Designing a minibinder for tetrahydromethanopterin S-methyltransferase subunit A

The target is subunit A of tetrahydromethanopterin S-methyltransferase from the TACK group of archaea, and the sequence shown may be one domain of it. The binding site combines several loops with a long, highly charged helix near the C-terminus.

Target sequence: MPETDRKILKVKPPPEYPPEDGSYLRGNDLSPAAVCVLLHTFYDKIPPYLKELVKTSIESGAALAGYLQTENVGIEKIICNIVANPNIRYLIVCGVESSGHQPGQTLQALVDNGVDEKRMIIGAEAPTPYLYNIPLEAIKRFRKQITLVNLALLEDVTLARRPEVIKEAVRCCYQEEPTQFMRWTLYDLGAFPEEALCFKITWRIEKPWAVLSQKEAEIIKKLDKEIERTRQKKEKRKEDEELLKLLKPQNSSK

The binder has 65 residues and meets this site with two helices joined by a loop.

Starting binder: MWDFDEEEQQIRIFFRQMYMKVHDYQQELIEKGDFDEEDKEELRRLFGILIDIYEDLLEEARRRR

Modelled complex:
């Protein structure tokens, strides 16, 4: 089909894009799609099949493709990097959900419900789904700018782990005409009609190693004590549970 | 591009240090493999403490201006 007088608006991202460092590959800056690969392991133990998803995403034309481990800082970094490139209109979520962080469920809750007055993502099941390092402006922009294509919440979770499925999702995002992909209708919407927003949260964080004030040092000591108290409380609870198991009459087995 | 003043930047840097303490504990719980609903509640309580400290520090800094 020829480019029939209709022009899909694209913008050049600012020089600072992507503002946050991370475990991602950068692809076509004019792409309508970014890919988020949910990571259920530590970064030094990433399975090859998840690395293949990142590679395939870039080769298929994604603007960015990287890993998401945490329900808080990881999501904040994704928001920062996406709102800095108005061309990105879709975030495709794939990979394997972490039961301890639940970042995929948290992303869905963010898009669906936003945050409350404490910056907690409403409806997130994860332990600590707070977005406190970025401005509300960035959160609102992210929710307007992108449509979430969350493959990790499909009934057949194996679809979120297949490179050919990710490739097809990206291809559909590139089409000029609305194109059906599973339950989503995808096409290239062009750049979001507002300017890029560039925030860098990691740069601000990387400087704190030098010196704590006396007040800050006291706060850290109190926090360490509170965490240790919490750890000891859990250890006691687990000891009590084990004692109760030992004291229960043993059922006869046949 | 969005700027904080120097004092607010220092407060956000300090918040990251507090965050890493609770984050490290969360990772410890995940590695042990017995993560339950009480653990989620305790982590939320610990993060609530961090957020309250952070908001108090920011409020105090803004009053000095």
């Amino acid at each position: 089909m020829p480019e029939t007088d209709r022009k899909i608006l694209k913008v050049k991202p600012p020089p600072e894009y992507p503002p946050e460092d991370g475990s991602y590959l950068r692809g076509n800056d004019l792409s309508p799609a970014a890919v988020c690969v949910l990571l259920h392991t530590f970064y030094d133990k990433i399975p090859p099949y998840l690395k293949e998803l990142v590679k395939t995403s870039i080769e298929s034309g994604a603007a960015l493709a990287g890993y998401l481990q945490t329900e808080n800082v990881g999501i904040e970094k994704i928001i920062c990097n996406i709102v800095a490139n108005p061309n990105i209109r879709y975030l495709i979520v794939c990979g394997v959900e972490s039961s301890g962080h639940q970042p995929g469920q948290t992303l869905q809750a963010l898009v669906d419900n936003g945050v409350d007055e404490k910056r907690m993502i409403i409806g997130a099941e994860a332990p600590t789904p707070y977005l406190y390092n970025i401005p509300l402006e960035a959160i609102k922009r992210f929710r307007k700018q992108i449509t979430l294509v969350n493959l990790a919440l499909l009934e057949d979770v194996t679809l979120a782990r297949r490179p050919e499925v990710i490739k097809e999702a990206v291809r559909c995002c590139y089409q000029e005409e609305p194109t059906q992909f599973m339950r989503w209708t995808l096409y290239d919407l062009g750049a979001f009609p507002e300017e890029a927003l560039c925030f860098k949260i990691t740069w601000r964080i990387e400087k704190p190693w030098a010196v704590l004030s006396q007040k800050e040092a006291e706060i850290i000591k109190k926090l360490d004590k509170e965490i240790e108290r919490t750890r000891q409380k859990k250890e006691k609870r687990k000891e009590d549970e084990e004692l109760l198991k030992l004291l229960k009459p043993q059922n006869s087995s046949k | 591009m969005w700027d904080f003043d120097e004092e607010e930047q220092q407060i956000r840097i300090f918040f990251r240090q507090m965050y890493m303490k609770v984050h490290d504990y969360q990772q410890e719980l995940i590695e042990k493999g017995d993560f339950d609903e009480e653990d989620k509640e305790e982590l939320r309580r610990l993060f609530g403490i961090l957020i309250d400290i952070y908001e108090d520090l920011l409020e105090e800094a803004r009053r000095r201006r």

Every structure and binding outcome here is computed rather than measured. Each round makes one or two mutations in the best binder so far, called the template.

1. Problem: Does F14D improve predicted binding, or is it a liability? Solution: It's a liability. In the binder's first helix, F14 rests against target L212, E216, I219 and I220. Aspartate gives up that largely hydrophobic packing and puts a negative charge beside E216, both likely costs. Binder M18 and L50 also lose touch with target L223. The starting design remains the template.

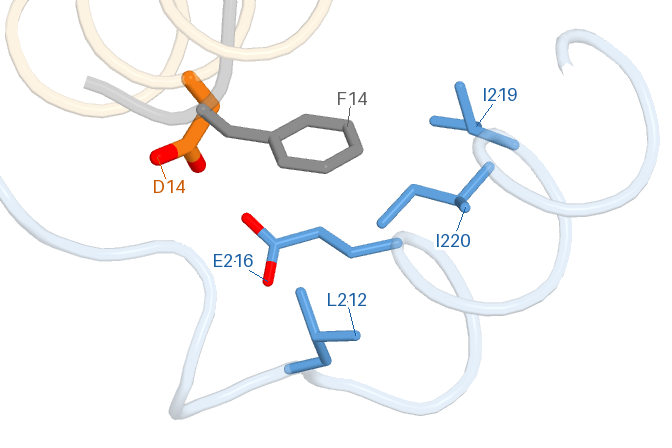
F14D beside target L212, E216, I219 and I220, with the old side chain gray, the new one orange and target residues blue. Dashes in these pictures mark polar contacts in a single prediction; the text goes by what most predictions agree on, which may be fewer bonds.

2. Problem: Should the F47L, I49V variant be considered a downgrade from the template? Solution: No, it is predicted to be essentially a lateral move. In the second helix, leucine keeps the contacts of F47 with target T128 and Y130 and adds M120, suggesting that a ring is dispensable here. Binder I49 only grazes target E226, so valine has little to lose. Neither mutation is kept.

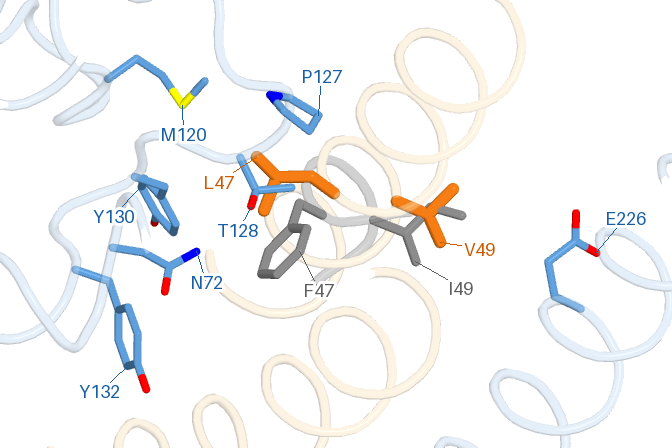
F47L and I49V with target M120, T128, Y130 and E226.

3. Problem: Can you tell me whether Q17L with F35T improves or worsens binding? Solution: The pair is predicted to worsen it. On the first helix, Q17 only brushes target L212, whereas leucine settles against L212 and I220. In the connecting loop, threonine loses the light touch of F35 on target G100 and P127. These contacts do not readily explain the decline, and neither mutation is tested alone. Both are dropped.

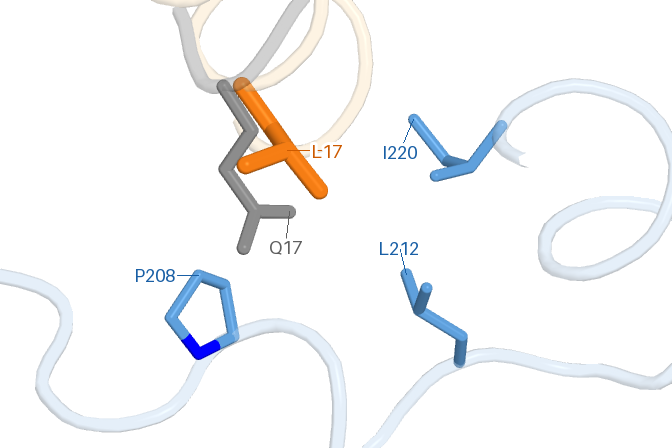
Q17L with target P208, L212 and I220.

4. Problem: Is D36N with R44Y something I'd regret ordering, binding-wise? Solution: Probably; predicted binding gets worse. Asparagine removes the salt bridge from binder loop residue D36 to target R237. On the second helix, tyrosine still lies against target P127 but lacks the hydrogen bonds R44 makes to the backbone of A126 and P127. Either loss could matter, and the template stands.

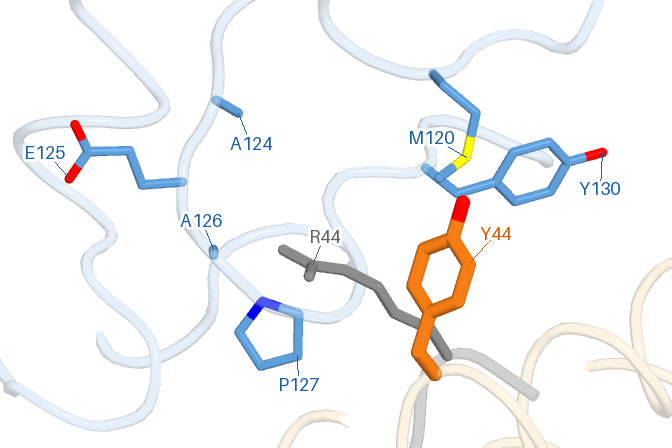
R44Y with target E125, A126, P127 and Y130.

5. Problem: Does E38D improve binding, or is it a liability? Solution: Neither; it's predicted to be neutral. Near the start of the second helix, both acids lie against target R237 and form a salt bridge with it, so the shorter side chain apparently reaches far enough. The template keeps E38.

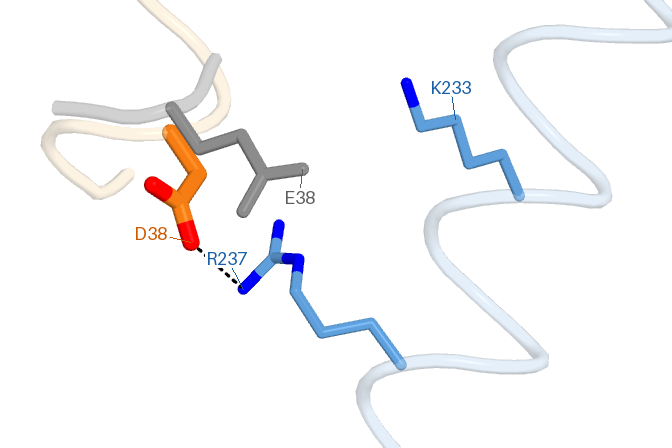
E38D with target K233 and R237.

6. Problem: We would like to know whether E38Q is a downgrade from the template. Solution: No, the prediction is a sideways step. Glutamine stays against target R237 and replaces the salt bridge with a hydrogen bond. This charge seems optional, perhaps because binder D36 and D39 also pair with that arginine. The mutation is not adopted.

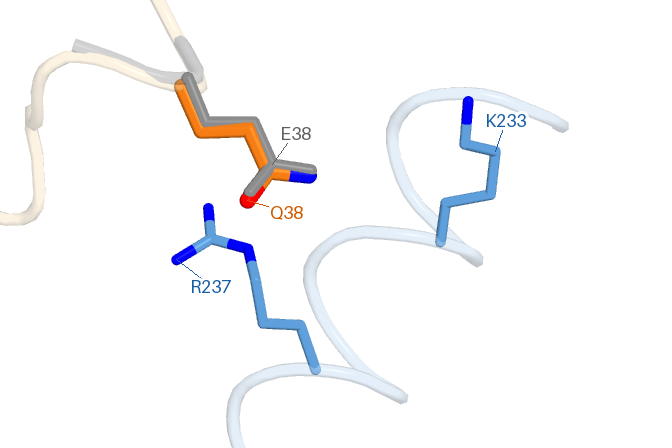
E38Q with target K233 and R237.

7. Problem: Does F14D with K21H improve or worsen binding to the target? Solution: It worsens predicted binding. Binder position 14 again loses its hydrophobic packing and sits near target E216, although it now finds a salt bridge to R204. Further along the first helix, histidine trades the salt bridge between K21 and target D224 for a hydrogen bond. Round 1 suggests that F14D could be enough to cause the decline, leaving the effect of K21H uncertain. Neither is kept.

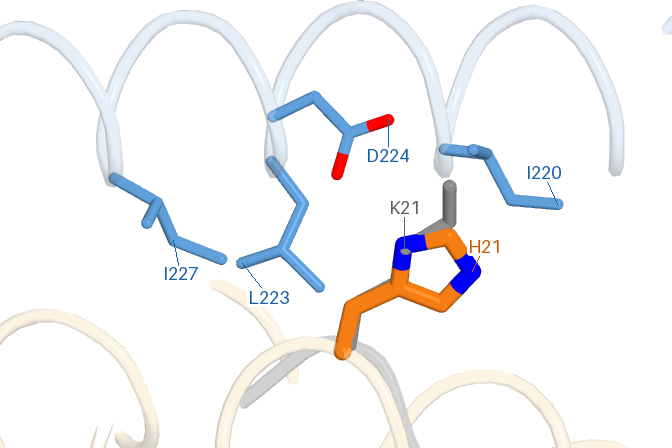
K21H with target I220, L223, D224 and I227.

8. Problem: Would I regret ordering E42L with L43Y? Solution: Probably; predicted binding gets far worse. In the template's second helix, E42 touches target T230 and pairs with K233, while L43 rests on target P127. The variant cannot be placed reliably on the target, so its contacts are unknown. Losing the charge or crowding the proline with a bulky ring might be responsible. The template is unchanged.

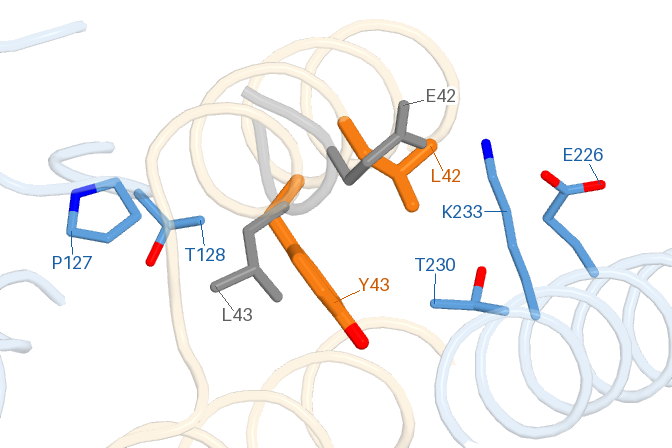
E42L and L43Y with target P127, T230 and K233.

9. Problem: Does Q17R with E42D improve binding, or is it a liability? Solution: It improves predicted binding. Where Q17 hardly reaches target L212, the longer arginine lies against both I205 and L212. Aspartate at binder position 42 keeps contact with target T230 but loses the salt bridge to K233. The added packing is a plausible source of the gain, though neither mutation is isolated. Both enter the new template.

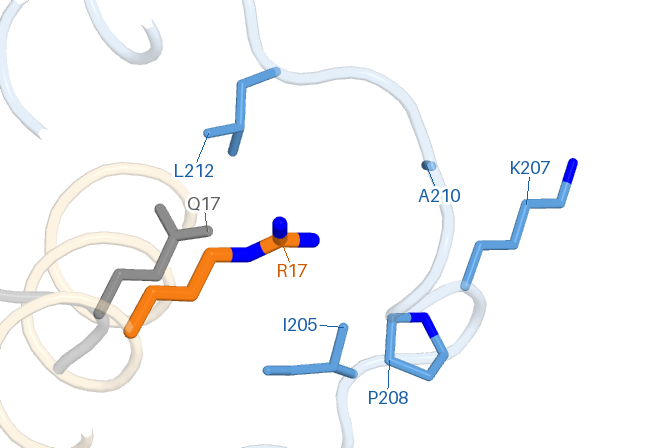
Q17R with target I205, A210 and L212.

10. Problem: Should Q26N with L46S be considered a downgrade from this template? Solution: Yes, a large predicted downgrade. From the first helix, Q26 hydrogen-bonds to target E71, H101 and the backbone of G100. Asparagine, one carbon shorter, holds none of these. On the second helix, the small serine loses the packing of L46 against target E226 and I227. Both replacements seem too short for their sites, and both are discarded.

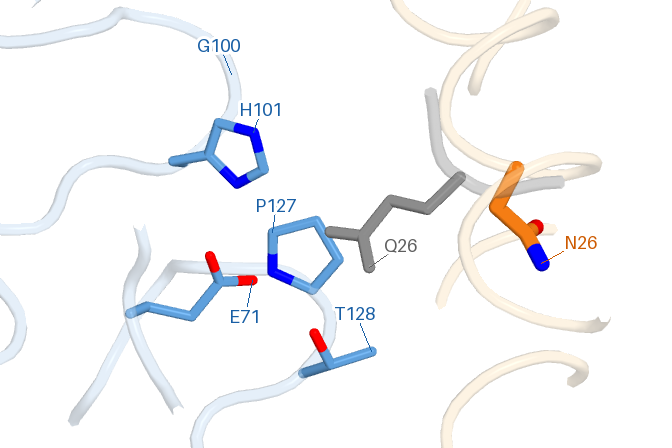
Q26N with target E71, G100 and H101.

11. Problem: Can you tell me whether F4R with L46Q improves or worsens binding? Solution: It greatly worsens modelled binding. In the binder's N-terminal loop, F4 leans on target W203, while arginine finds no lasting partner. Glutamine at binder position 46 keeps target I227 and hydrogen-bonds to T230, but loses E226. Together with round 10, this suggests that position 46 prefers a hydrophobic residue, although a second mutation clouds each case. The template stands.

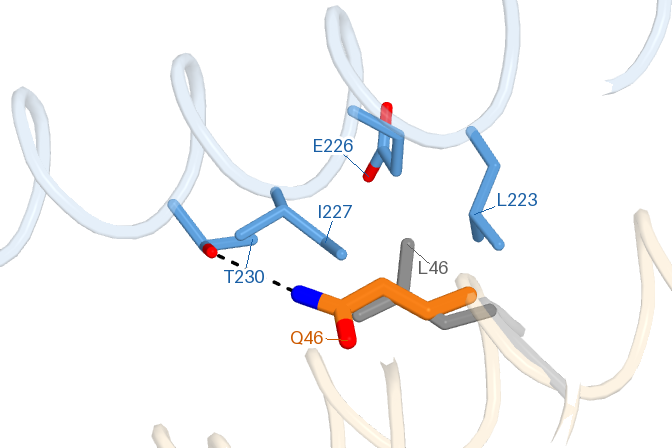
L46Q with target L223, E226, I227 and T230.

12. Problem: Is E38D, on the current template, something I'd regret ordering? Solution: Not really; predicted binding is about the same. Here binder E38 simply lies against target R237, and aspartate adds a salt bridge. Elsewhere, binder E55 loses its contacts with target Y132. As in round 6, having this salt bridge seems to make little difference, and E38 stays.

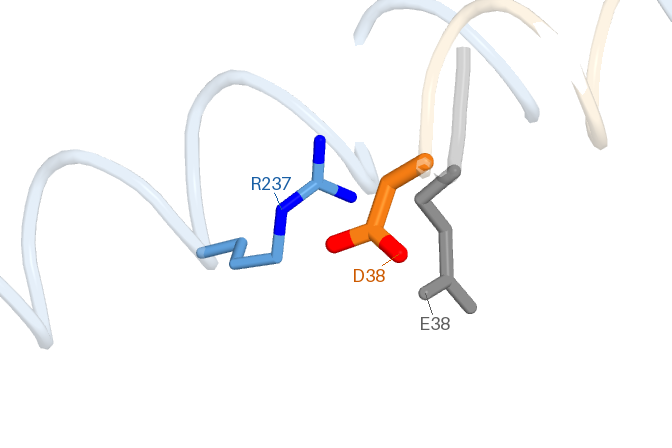
E38D with target R237.

13. Problem: Does F47L with Y54K improve binding, or is it a liability? Solution: It's a predicted liability. Leucine again preserves contact with target T128 and Y130. Later in the second helix, Y54 lies against target Y132 and hydrogen-bonds to N133, whereas lysine offers only a hydrogen bond to Y130. The tolerance of F47L in round 2 points toward Y54K, but that round uses another template and partner mutation. Neither is carried forward.

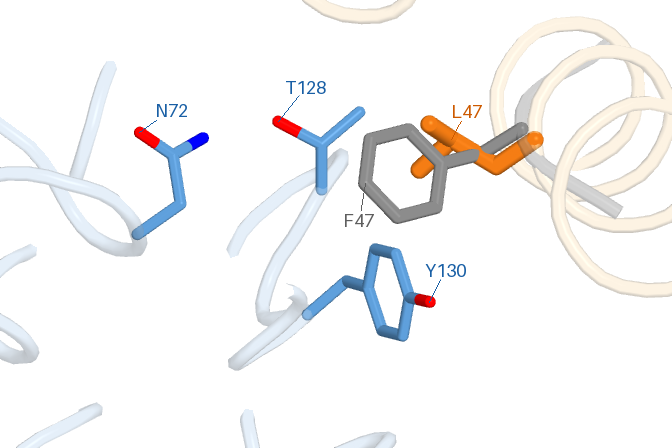
F47L with target N72, T128 and Y130.

14. Problem: We would like to know whether R16Y counts as a downgrade. Solution: No, it is computed to be a lateral move. On the first helix, R16 sits near the like charge of target K77. Tyrosine removes that pairing and nestles against target V73, I201 and T202. The contacts look more favorable and do not explain the lack of a gain. The template keeps R16.

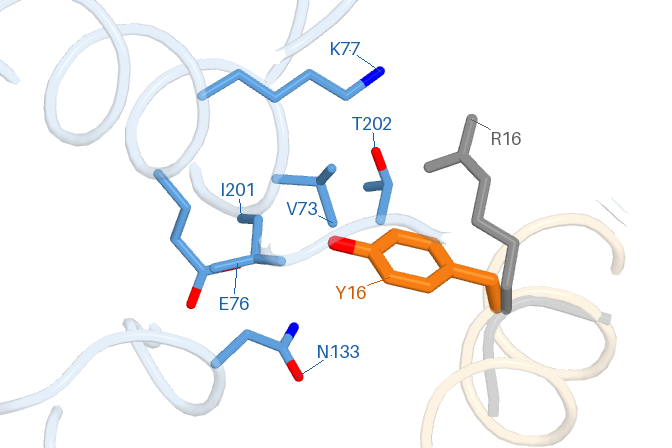
R16Y with target V73, K77, I201 and T202.

15. Problem: Does E28Q with D39R improve or worsen binding? Solution: It is predicted to worsen it severely. E28 on the first helix forms a salt bridge with target R231, and D39 on the second pairs with target K234 and R237. The variant yields no trustworthy bound structure. Neutralizing one acid and reversing the charge of another probably spoils the match to this basic stretch, though their effects cannot be separated. Both mutations are dropped.

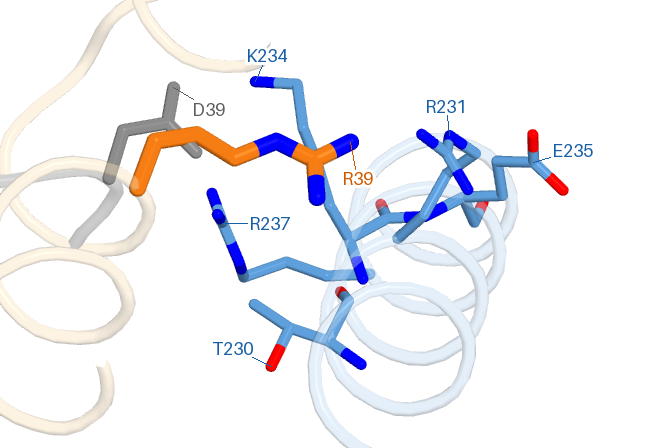
D39R, laid onto the template's pose, with target R231, K234 and R237.

16. Problem: Is E31R something I'd regret ordering, binding-wise? Solution: No, it improves predicted binding. At the end of the first helix, both glutamate and arginine rest on target F42, and arginine also comes near the positive K45. These local contacts do not explain the gain. Farther away, binder F15 and F47 pick up contact with target Y132 as binder E55 loses it, so a small shift in packing may contribute. E31R joins the template.

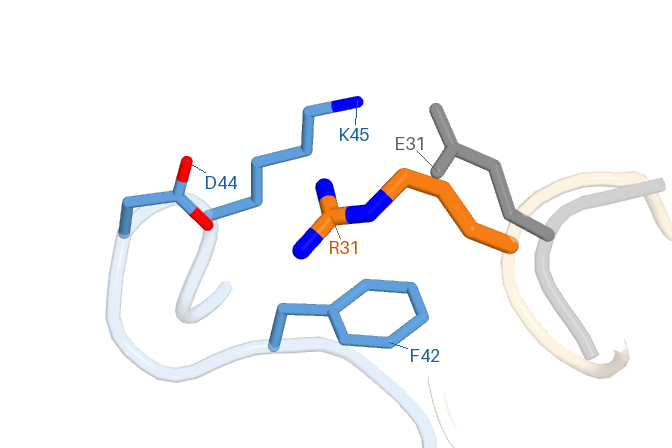
E31R with target F42, D44 and K45.

17. Problem: Does D36S improve binding, or is it a liability? Solution: It's predicted to be a liability. Serine loses the salt bridge from D36 to target R237 and makes no stable contact of its own. Binder D42 picks up R237, apparently without making up the difference. This single mutation suggests that the loop's acid matters, in agreement with round 4. The template keeps D36.

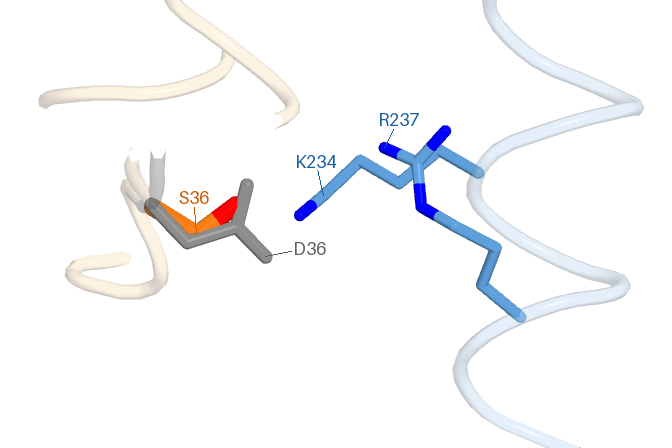
D36S with target K234 and R237.

The best design overall is the template from round 16, carrying Q17R, E31R and E42D. It is predicted to bind better than the starting design, and its interface is modelled with confidence.

Final binder: MWDFDEEEQQIRIFFRRMYMKVHDYQQELIRKGDFDEEDKEDLRRLFGILIDIYEDLLEEARRRR

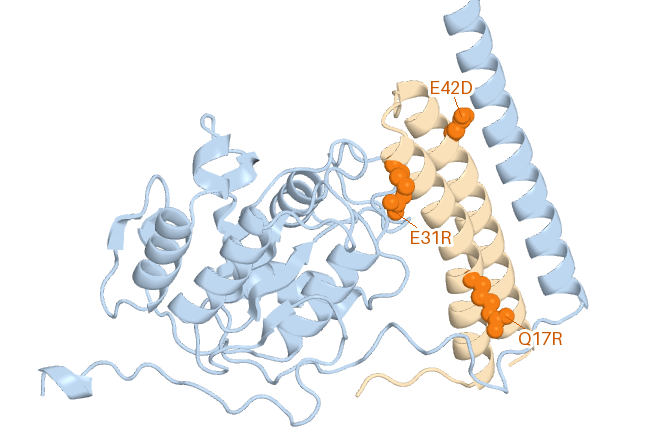
The final complex, with the target pale blue, the binder pale orange and the side chains of Q17R, E31R and E42D as orange spheres.

The predictions favor a binder that matches both parts of the target's long helix. Along target L212 to I227, they favor hydrophobic packing, most clearly from binder F14 and probably from L46. Against target R231, K234 and R237, they favor acids, most clearly binder D36 and probably E28 and D39. Binder position 38 is permissive, accepting glutamate, aspartate or glutamine.

Toward the target's loops, the favored binder has the long side chain of R17 (introduced with D42), hydrogen bonds from Q26 and R44, and hydrophobic residues at 43 and 47, and it retains Y54. The evidence for these comes from paired mutations. Arginine at binder position 31 helps on its own, for unclear reasons. The predictions argue against placing an acid at binder position 14 or removing the one at 36 and, more tentatively, against shortening Q26, making position 46 polar or pointing a positive charge from position 39 into the target's basic stretch.